# Side-chain swaps in a minibinder against a KaiB domain

A loop phenylalanine of the target, a KaiB domain-containing protein, met both helices of a 65-residue minibinder, whose short strand paired with a target strand. All structures and binding effects here were computed, not measured.

Target: MSTRQPVFKFRLYVADDSLNSAQAQANLRALCRDRLPGRHEVEVVDVFVQPQRALSDGVFLTPTLVKLAPLPQQVIVGTLSHTETVLQALGLESPEP

Starting binder: SIIMEPITEESFRNMVKLHRILVPIFLQAVAEAEDPEDPAFQKFVRAFEENRELFLAAVRQYFSQ

A model of the two together, with the target as the first chain:
Amino acid sequence: MSTRQPVFKFRLYVADDSLNSAQAQANLRALCRDRLPGRHEVEVVDVFVQPQRALSDGVFLTPTLVKLAPLPQQVIVGTLSHTETVLQALGLESPEP
Amino acid sequence: SIIMEPITEESFRNMVKLHRILVPIFLQAVAEAEDPEDPAFQKFVRAFEENRELFLAAVRQYFSQ
Repeated sequence: MSTRQPVFKFRLYVADDSLNSAQAQANLRALCRDRLPGRHEVEVVDVFVQPQRALSDGVFLTPTLVKLAPLPQQVIVGTLSHTETVLQALGLESPEP
Repeated sequence: SIIMEPITEESFRNMVKLHRILVPIFLQAVAEAEDPEDPAFQKFVRAFEENRELFLAAVRQYFSQ
């Protein structure tokens, strides 16, 4: 595990028809394309299609991103528009500016 | 750890809509429970209790921002 680049596993909780959720999806796709080519798995969960799943997973606001792997688990609520903050939270920050 | 942007009106409305959906789901699950000591049922109750606490906190935050 530690000798290979990890595969990032994400779950993005969304509200379909939401502009904020569409923005988060676009931002996550760009992040994965730019920083994690070939090293990402993304599941999108619509909280109105699967409300019990949102409940059991502790999600109450959308959009919400959960990094499930690699550990530790990270949660980011919002559109993922503050790129540097998002990268830092996910452990993908550049070493230095 | 949790990073949280300010709550938008759209996110707030969707949070309220989701809560309105979850309440009857919770009530039905309670009505159908055969064993209140079942670990899966207890986990579900704790999840709903936490959701309620976070919902109320988010209401306070939204109207204060």

Each step altered the template, the best design so far. Swapped residues belong to the binder, and their contact partners to the target.

## Step 1: I3L, M4I, A47G

Strand residue I3 paired with V75 and V77, M4 touched L61 and V77, and second-helix A47 met L55. The predicted effect on binding was unfavorable. L3 only grazed V77, while I4 and G47 lost contact, suggesting that strand pairing depended on side-chain shape.

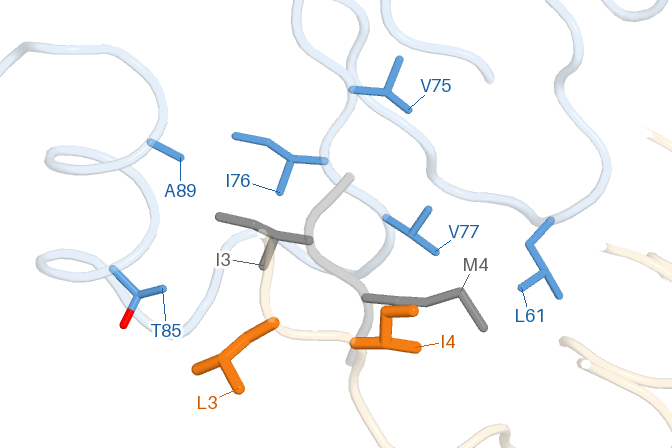
I3L and M4I near target L61, V75 and V77, with old side chains gray, new ones orange and target residues blue. Each close-up shows one of several predicted models, with close polar atoms joined by dashes; the text counts only contacts that most of the models share.

## Step 2: E10T, M15W, I25L

In the first helix, E10 hydrogen-bonded to S18, L19 and N20, M15 covered F60 and L61, and I25 met P51 and Q52. We rated this a heavy loss for predicted binding. The pose shifted, W15 bonded to T62, and T10 disengaged, probably too short to replace glutamate.

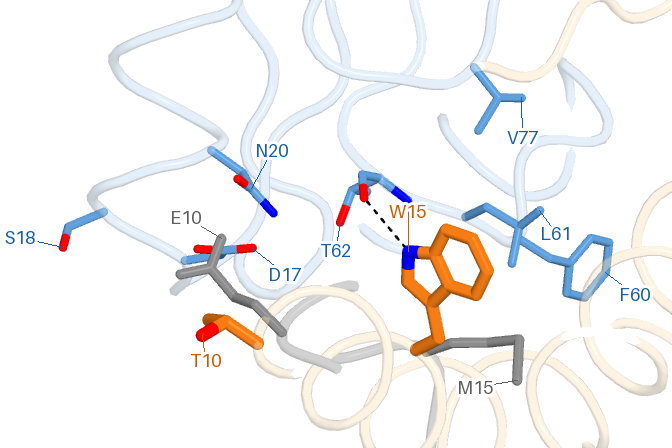
E10T and M15W near target N20, F60 and T62.

## Step 3: S1K, I3Y, S11K

Terminal S1 bonded to Q74 and V75, I3 paired with the target strand, and helical S11 bonded to N20 and T62. The variant was dropped, with far weaker binding predicted. No reliable pose emerged; the larger side chains may have crowded the interface.

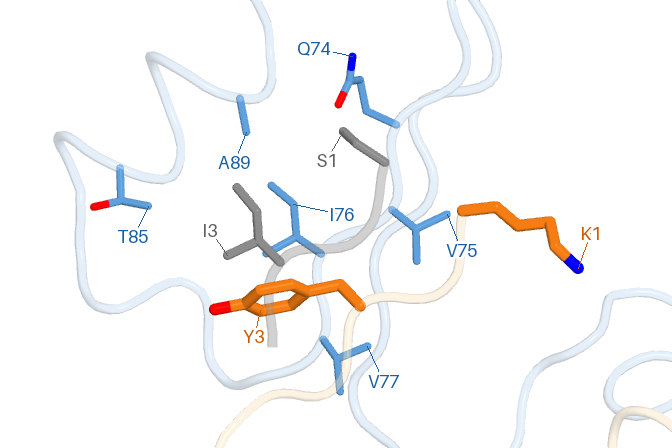
I3Y and S1K overlaid on the template pose, near target Q74, V75 and V77.

## Step 4: K17R

First-helix K17 rested against target F48. The computed effect on binding was favorable, and this became the template. R17 kept that contact and added a salt bridge to D16, plausibly through its longer reach and broad guanidinium group.

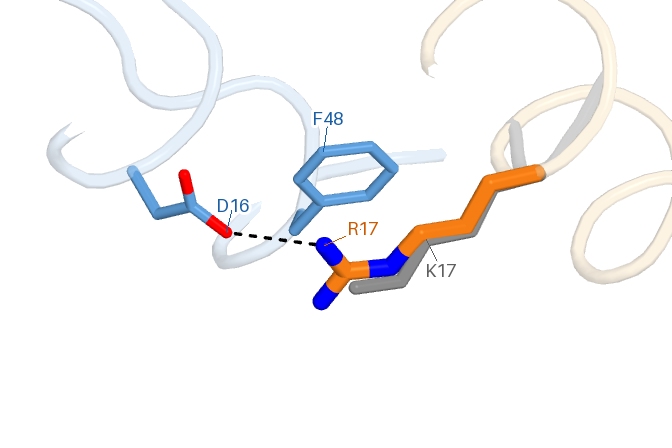
K17R beside target D16 and F48.

## Step 5: F26Y, L27E, F44Y

First-helix F26 and L27 lacked persistent target contacts; second-helix F44 touched L55. We counted this a win for predicted binding, and all three carried forward. Y44 still met L55 and the others stayed uninvolved, leaving the gain unexplained.

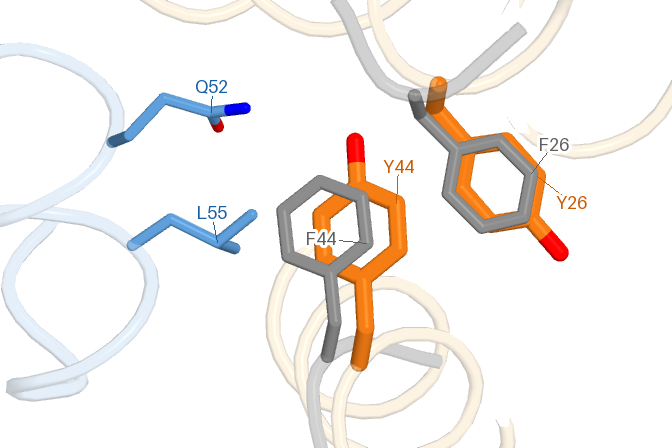
F44Y and F26Y with target Q52 and L55.

## Step 6: I2Y, E10Y, L18K

Strand residue I2 touched V75, E10 held the L19–N20 backbone, and first-helix L18 met V47, F48 and P51. The variant was discarded, its modelled binding far worse. Its placement was uncertain, but burying lysine in a nonpolar patch was probably costly.

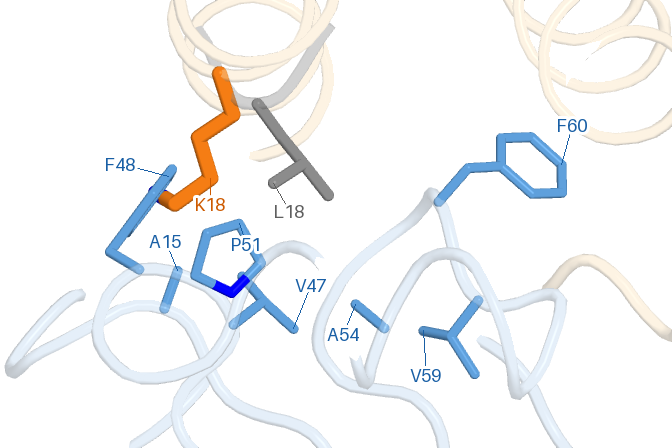
L18K overlaid on the template pose, near target V47, F48 and P51.

## Step 7: S1A, L22V, A47I

S1 bonded to V75, first-helix L22 touched P51 and L55, and A47 grazed L55. The expected effect on binding was unfavorable. V22 kept both partners and I47 made only glancing contacts. Binder A1 and E5 lacked the earlier strand bonds, suggesting frayed pairing.

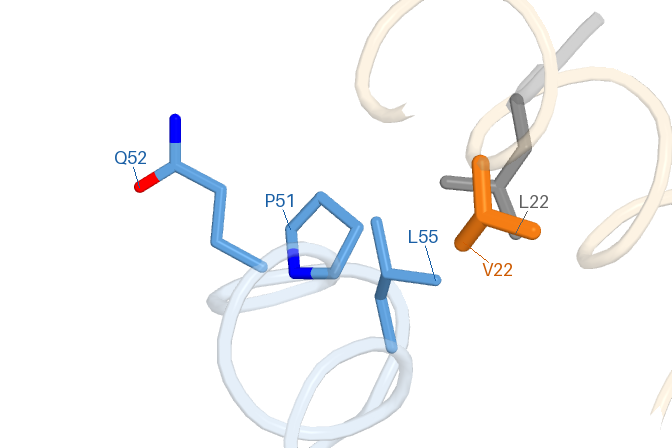
L22V beside target P51 and L55.

## Step 8: E10M, R17Y, L18S

E10 held L19 and N20, R17 bridged to D16, and L18 occupied the V47 patch. We judged this a large loss in predicted binding. No dependable pose remained, perhaps because hydrogen bonding, charge pairing and nonpolar bulk were removed together.

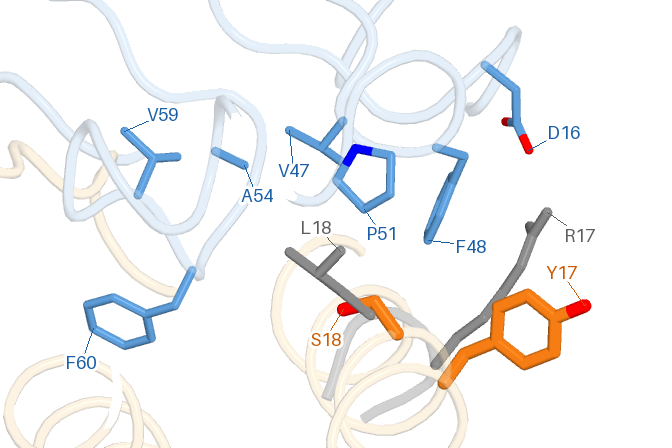
L18S and R17Y overlaid on the template pose, near target D16, V47 and F48.

## Step 9: E10H, R17F, L22S

Along the first helix, E10 engaged L19 and N20, R17 met D16 and F48, and L22 covered P51 and L55. The variant was rejected, with much poorer computed binding. It could not be placed reliably; losing two charged anchors and a leucine may explain why.

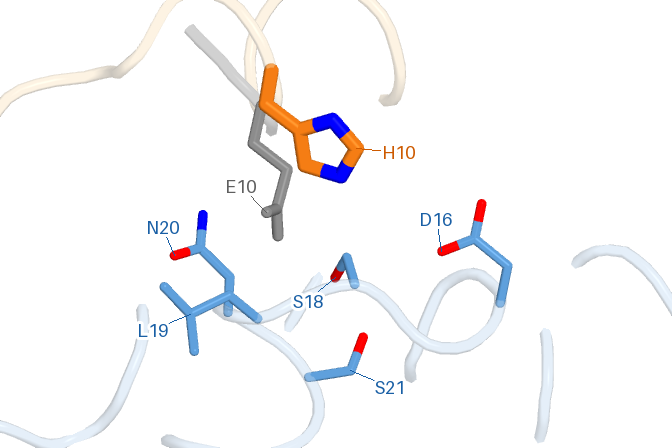
E10H near target S18, L19 and N20.

## Step 10: M15G

First-helix M15 lay against F60 and L61. The modelled effect on binding was unfavorable. G15 merely brushed F60, consistent with lost hydrophobic packing, though glycine can also loosen a helix.

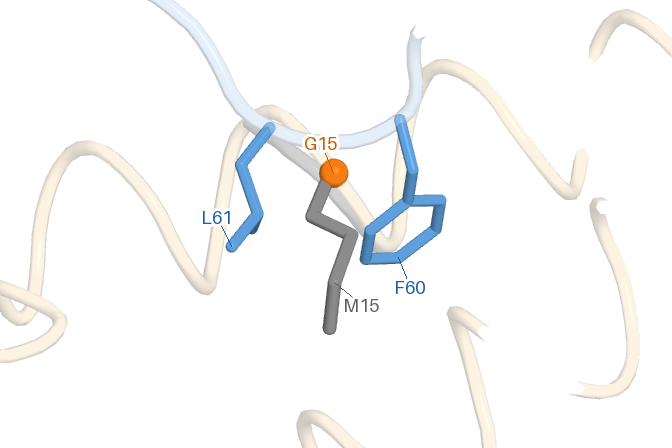
M15G beside target F60 and L61.

## Step 11: F48V

The binder's own F48, in its second helix, grazed L55. We called this a loss for predicted binding. V48 actually made steadier contact with L55, so the interface offered no clear explanation.

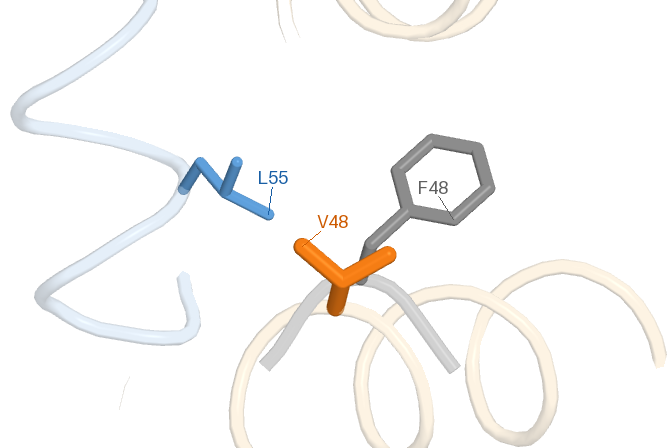
Binder F48V beside target L55.

## Step 12: M15G, P24A, R52T

M15 covered F60 and L61, whereas helical P24 and R52 had no lasting partners. The variant was kept as the template, with better binding predicted. G15 skimmed both residues, A24 and T52 stayed uninvolved, and binder M4 and L18 gained F60. Since M15G alone had hurt, one or both companions apparently compensated, perhaps because removing proline regularized the helix.

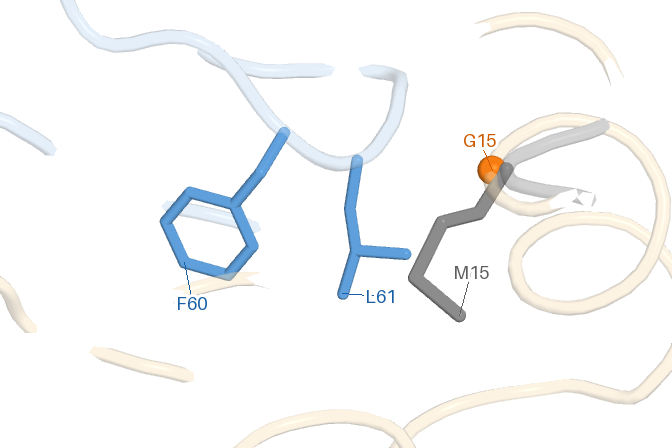
M15G with target F60 and L61.

## Step 13: I3M, T8N, E10H

I3 paired with V75 and V77, while loop residue T8 and helical E10 both bonded to N20. The predicted effect on binding was strongly unfavorable. Binder I2 took over the pairing, suggesting a slipped strand register, and N8 and H10 scarcely reached the target.

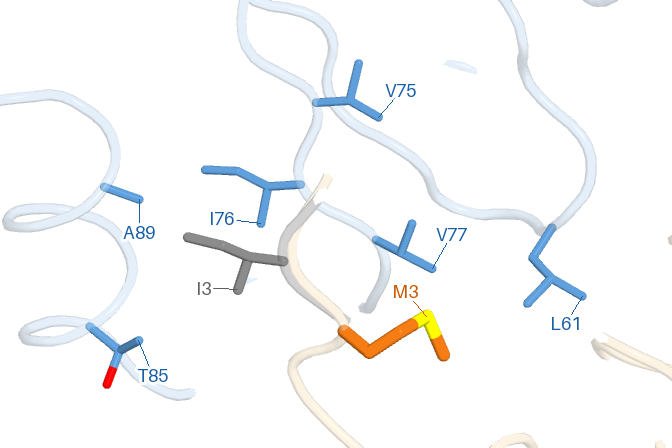
I3M near target L61, V75 and V77.

## Step 14: E10N, N14I, L54I

E10 held L19 and N20, first-helix N14 bonded to S18, and second-helix L54 touched F60. We rated this a major loss for computed binding. N10 disengaged, I14 packed without hydrogen bonding, and I54 met G58 instead. Lost polar anchoring probably contributed.

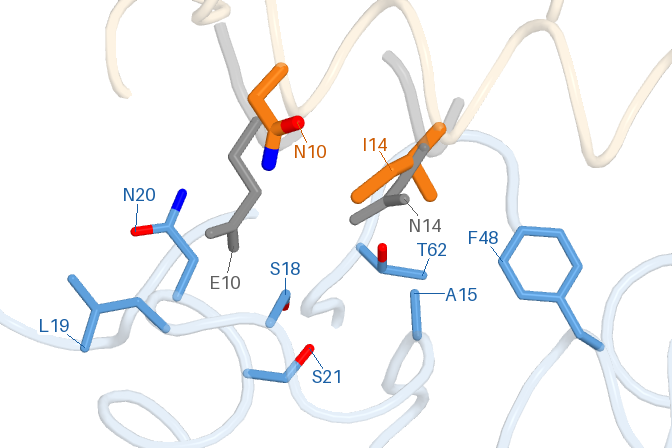
N14I and E10N near target A15, S18 and N20.

## Step 15: E5N, N14K, I21L

Loop residue E5 bonded to V77 and T79–S81, N14 to S18, and first-helix I21 touched F48 and P51. The variant was dropped for weaker predicted binding. L21 kept its partners and K14 bridged to D16, but N5 only grazed H82. Strand pairing was lost, possibly because asparagine could not grip the target loop.

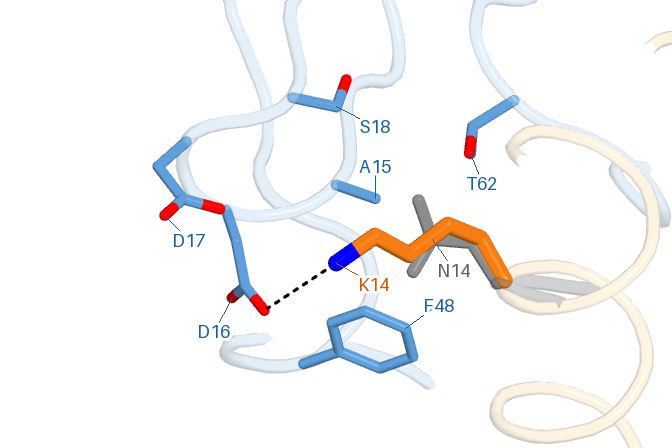
N14K near target D16, S18 and F48.

## Step 16: I7Y, R17F, N51G

Loop residue I7 touched L61, R17 bridged to D16, and second-helix N51 bonded to the V59 backbone. The computed effect on binding was very unfavorable. Y7 and F17 still packed, but the salt bridge and V59 bond vanished, suggesting that packing could not replace them.

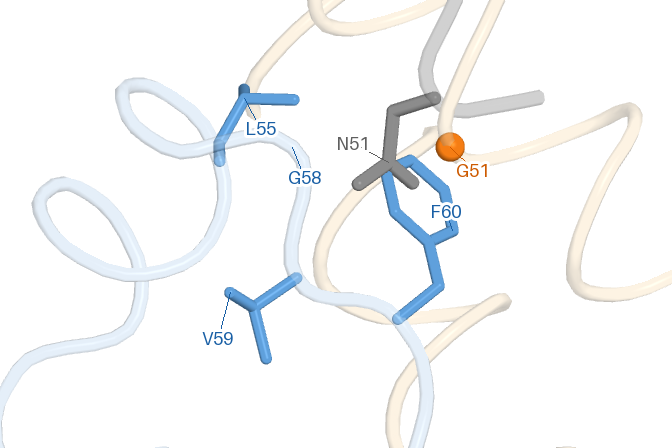
N51G near target L55, V59 and F60.

## Step 17: E5L, L18W, L54A

E5 gripped T79–S81, L18 met V47 and F60, and L54 touched F60. We counted this a loss for modelled binding. W18 spread across more of the target and A54 retained F60, but nonpolar L5 forfeited the loop hydrogen bonds, which may have outweighed the added packing.

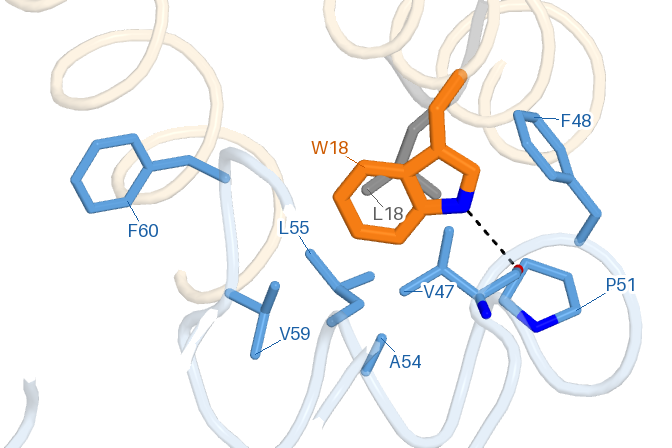
L18W among target V47, F48, P51 and F60.

## Step 18: E10Y, I25F, L54F

E10 held L19 and N20, I25 met P51 and Q52, and L54 touched F60. The variant was set aside, with poorer binding expected. Y10 retained only S18, F25 only Q52, and F54 stayed on F60. Binder I3 lost its pairing, so the aromatics may have displaced the binder.

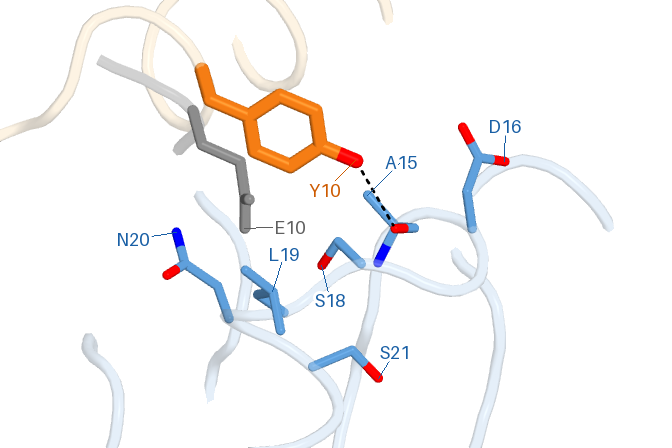
E10Y near target S18, L19 and N20.

## The final design and the target's preferences

The best design, from step 12, carried M15G, K17R, P24A, F26Y, L27E, F44Y and R52T. It had a confidently modelled interface and was predicted to bind far better than the start.

Final binder: SIIMEPITEESFRNGVRLHRILVAIYEQAVAEAEDPEDPAFQKYVRAFEENTELFLAAVRQYFSQ

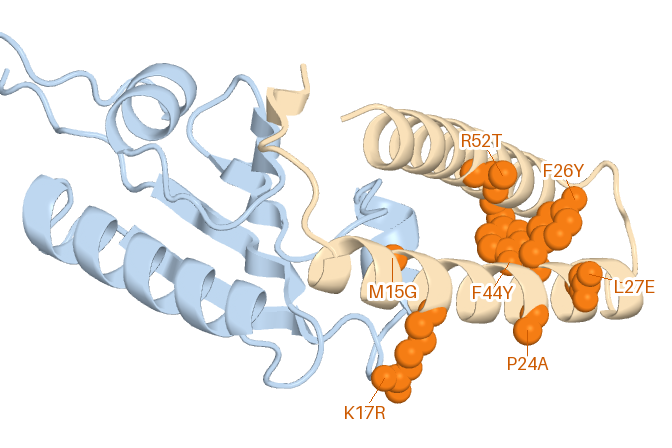
The final complex, with the target pale blue, the binder pale orange and changed side chains as orange spheres.

The predictions favored a binder strand with I3 and M4 aligned along target V75–V77, followed by glutamates at positions 5 and 10 to hydrogen-bond with target T79–S81 and L19–N20. Every variant replacing either glutamate fared worse, although always alongside other swaps. Arginine at binder position 17, reaching target D16, was the only gain isolated to one swap. Binder N14 and N51 supplied further hydrogen bonds.

The models also favored aliphatic residues at binder positions 18, 21, 22, 25 and 54, over target V47, F48, P51, L55 and F60. They argued against disturbing the strand register, making positions 18 or 22 polar, or trading polar anchors for hydrophobic bulk.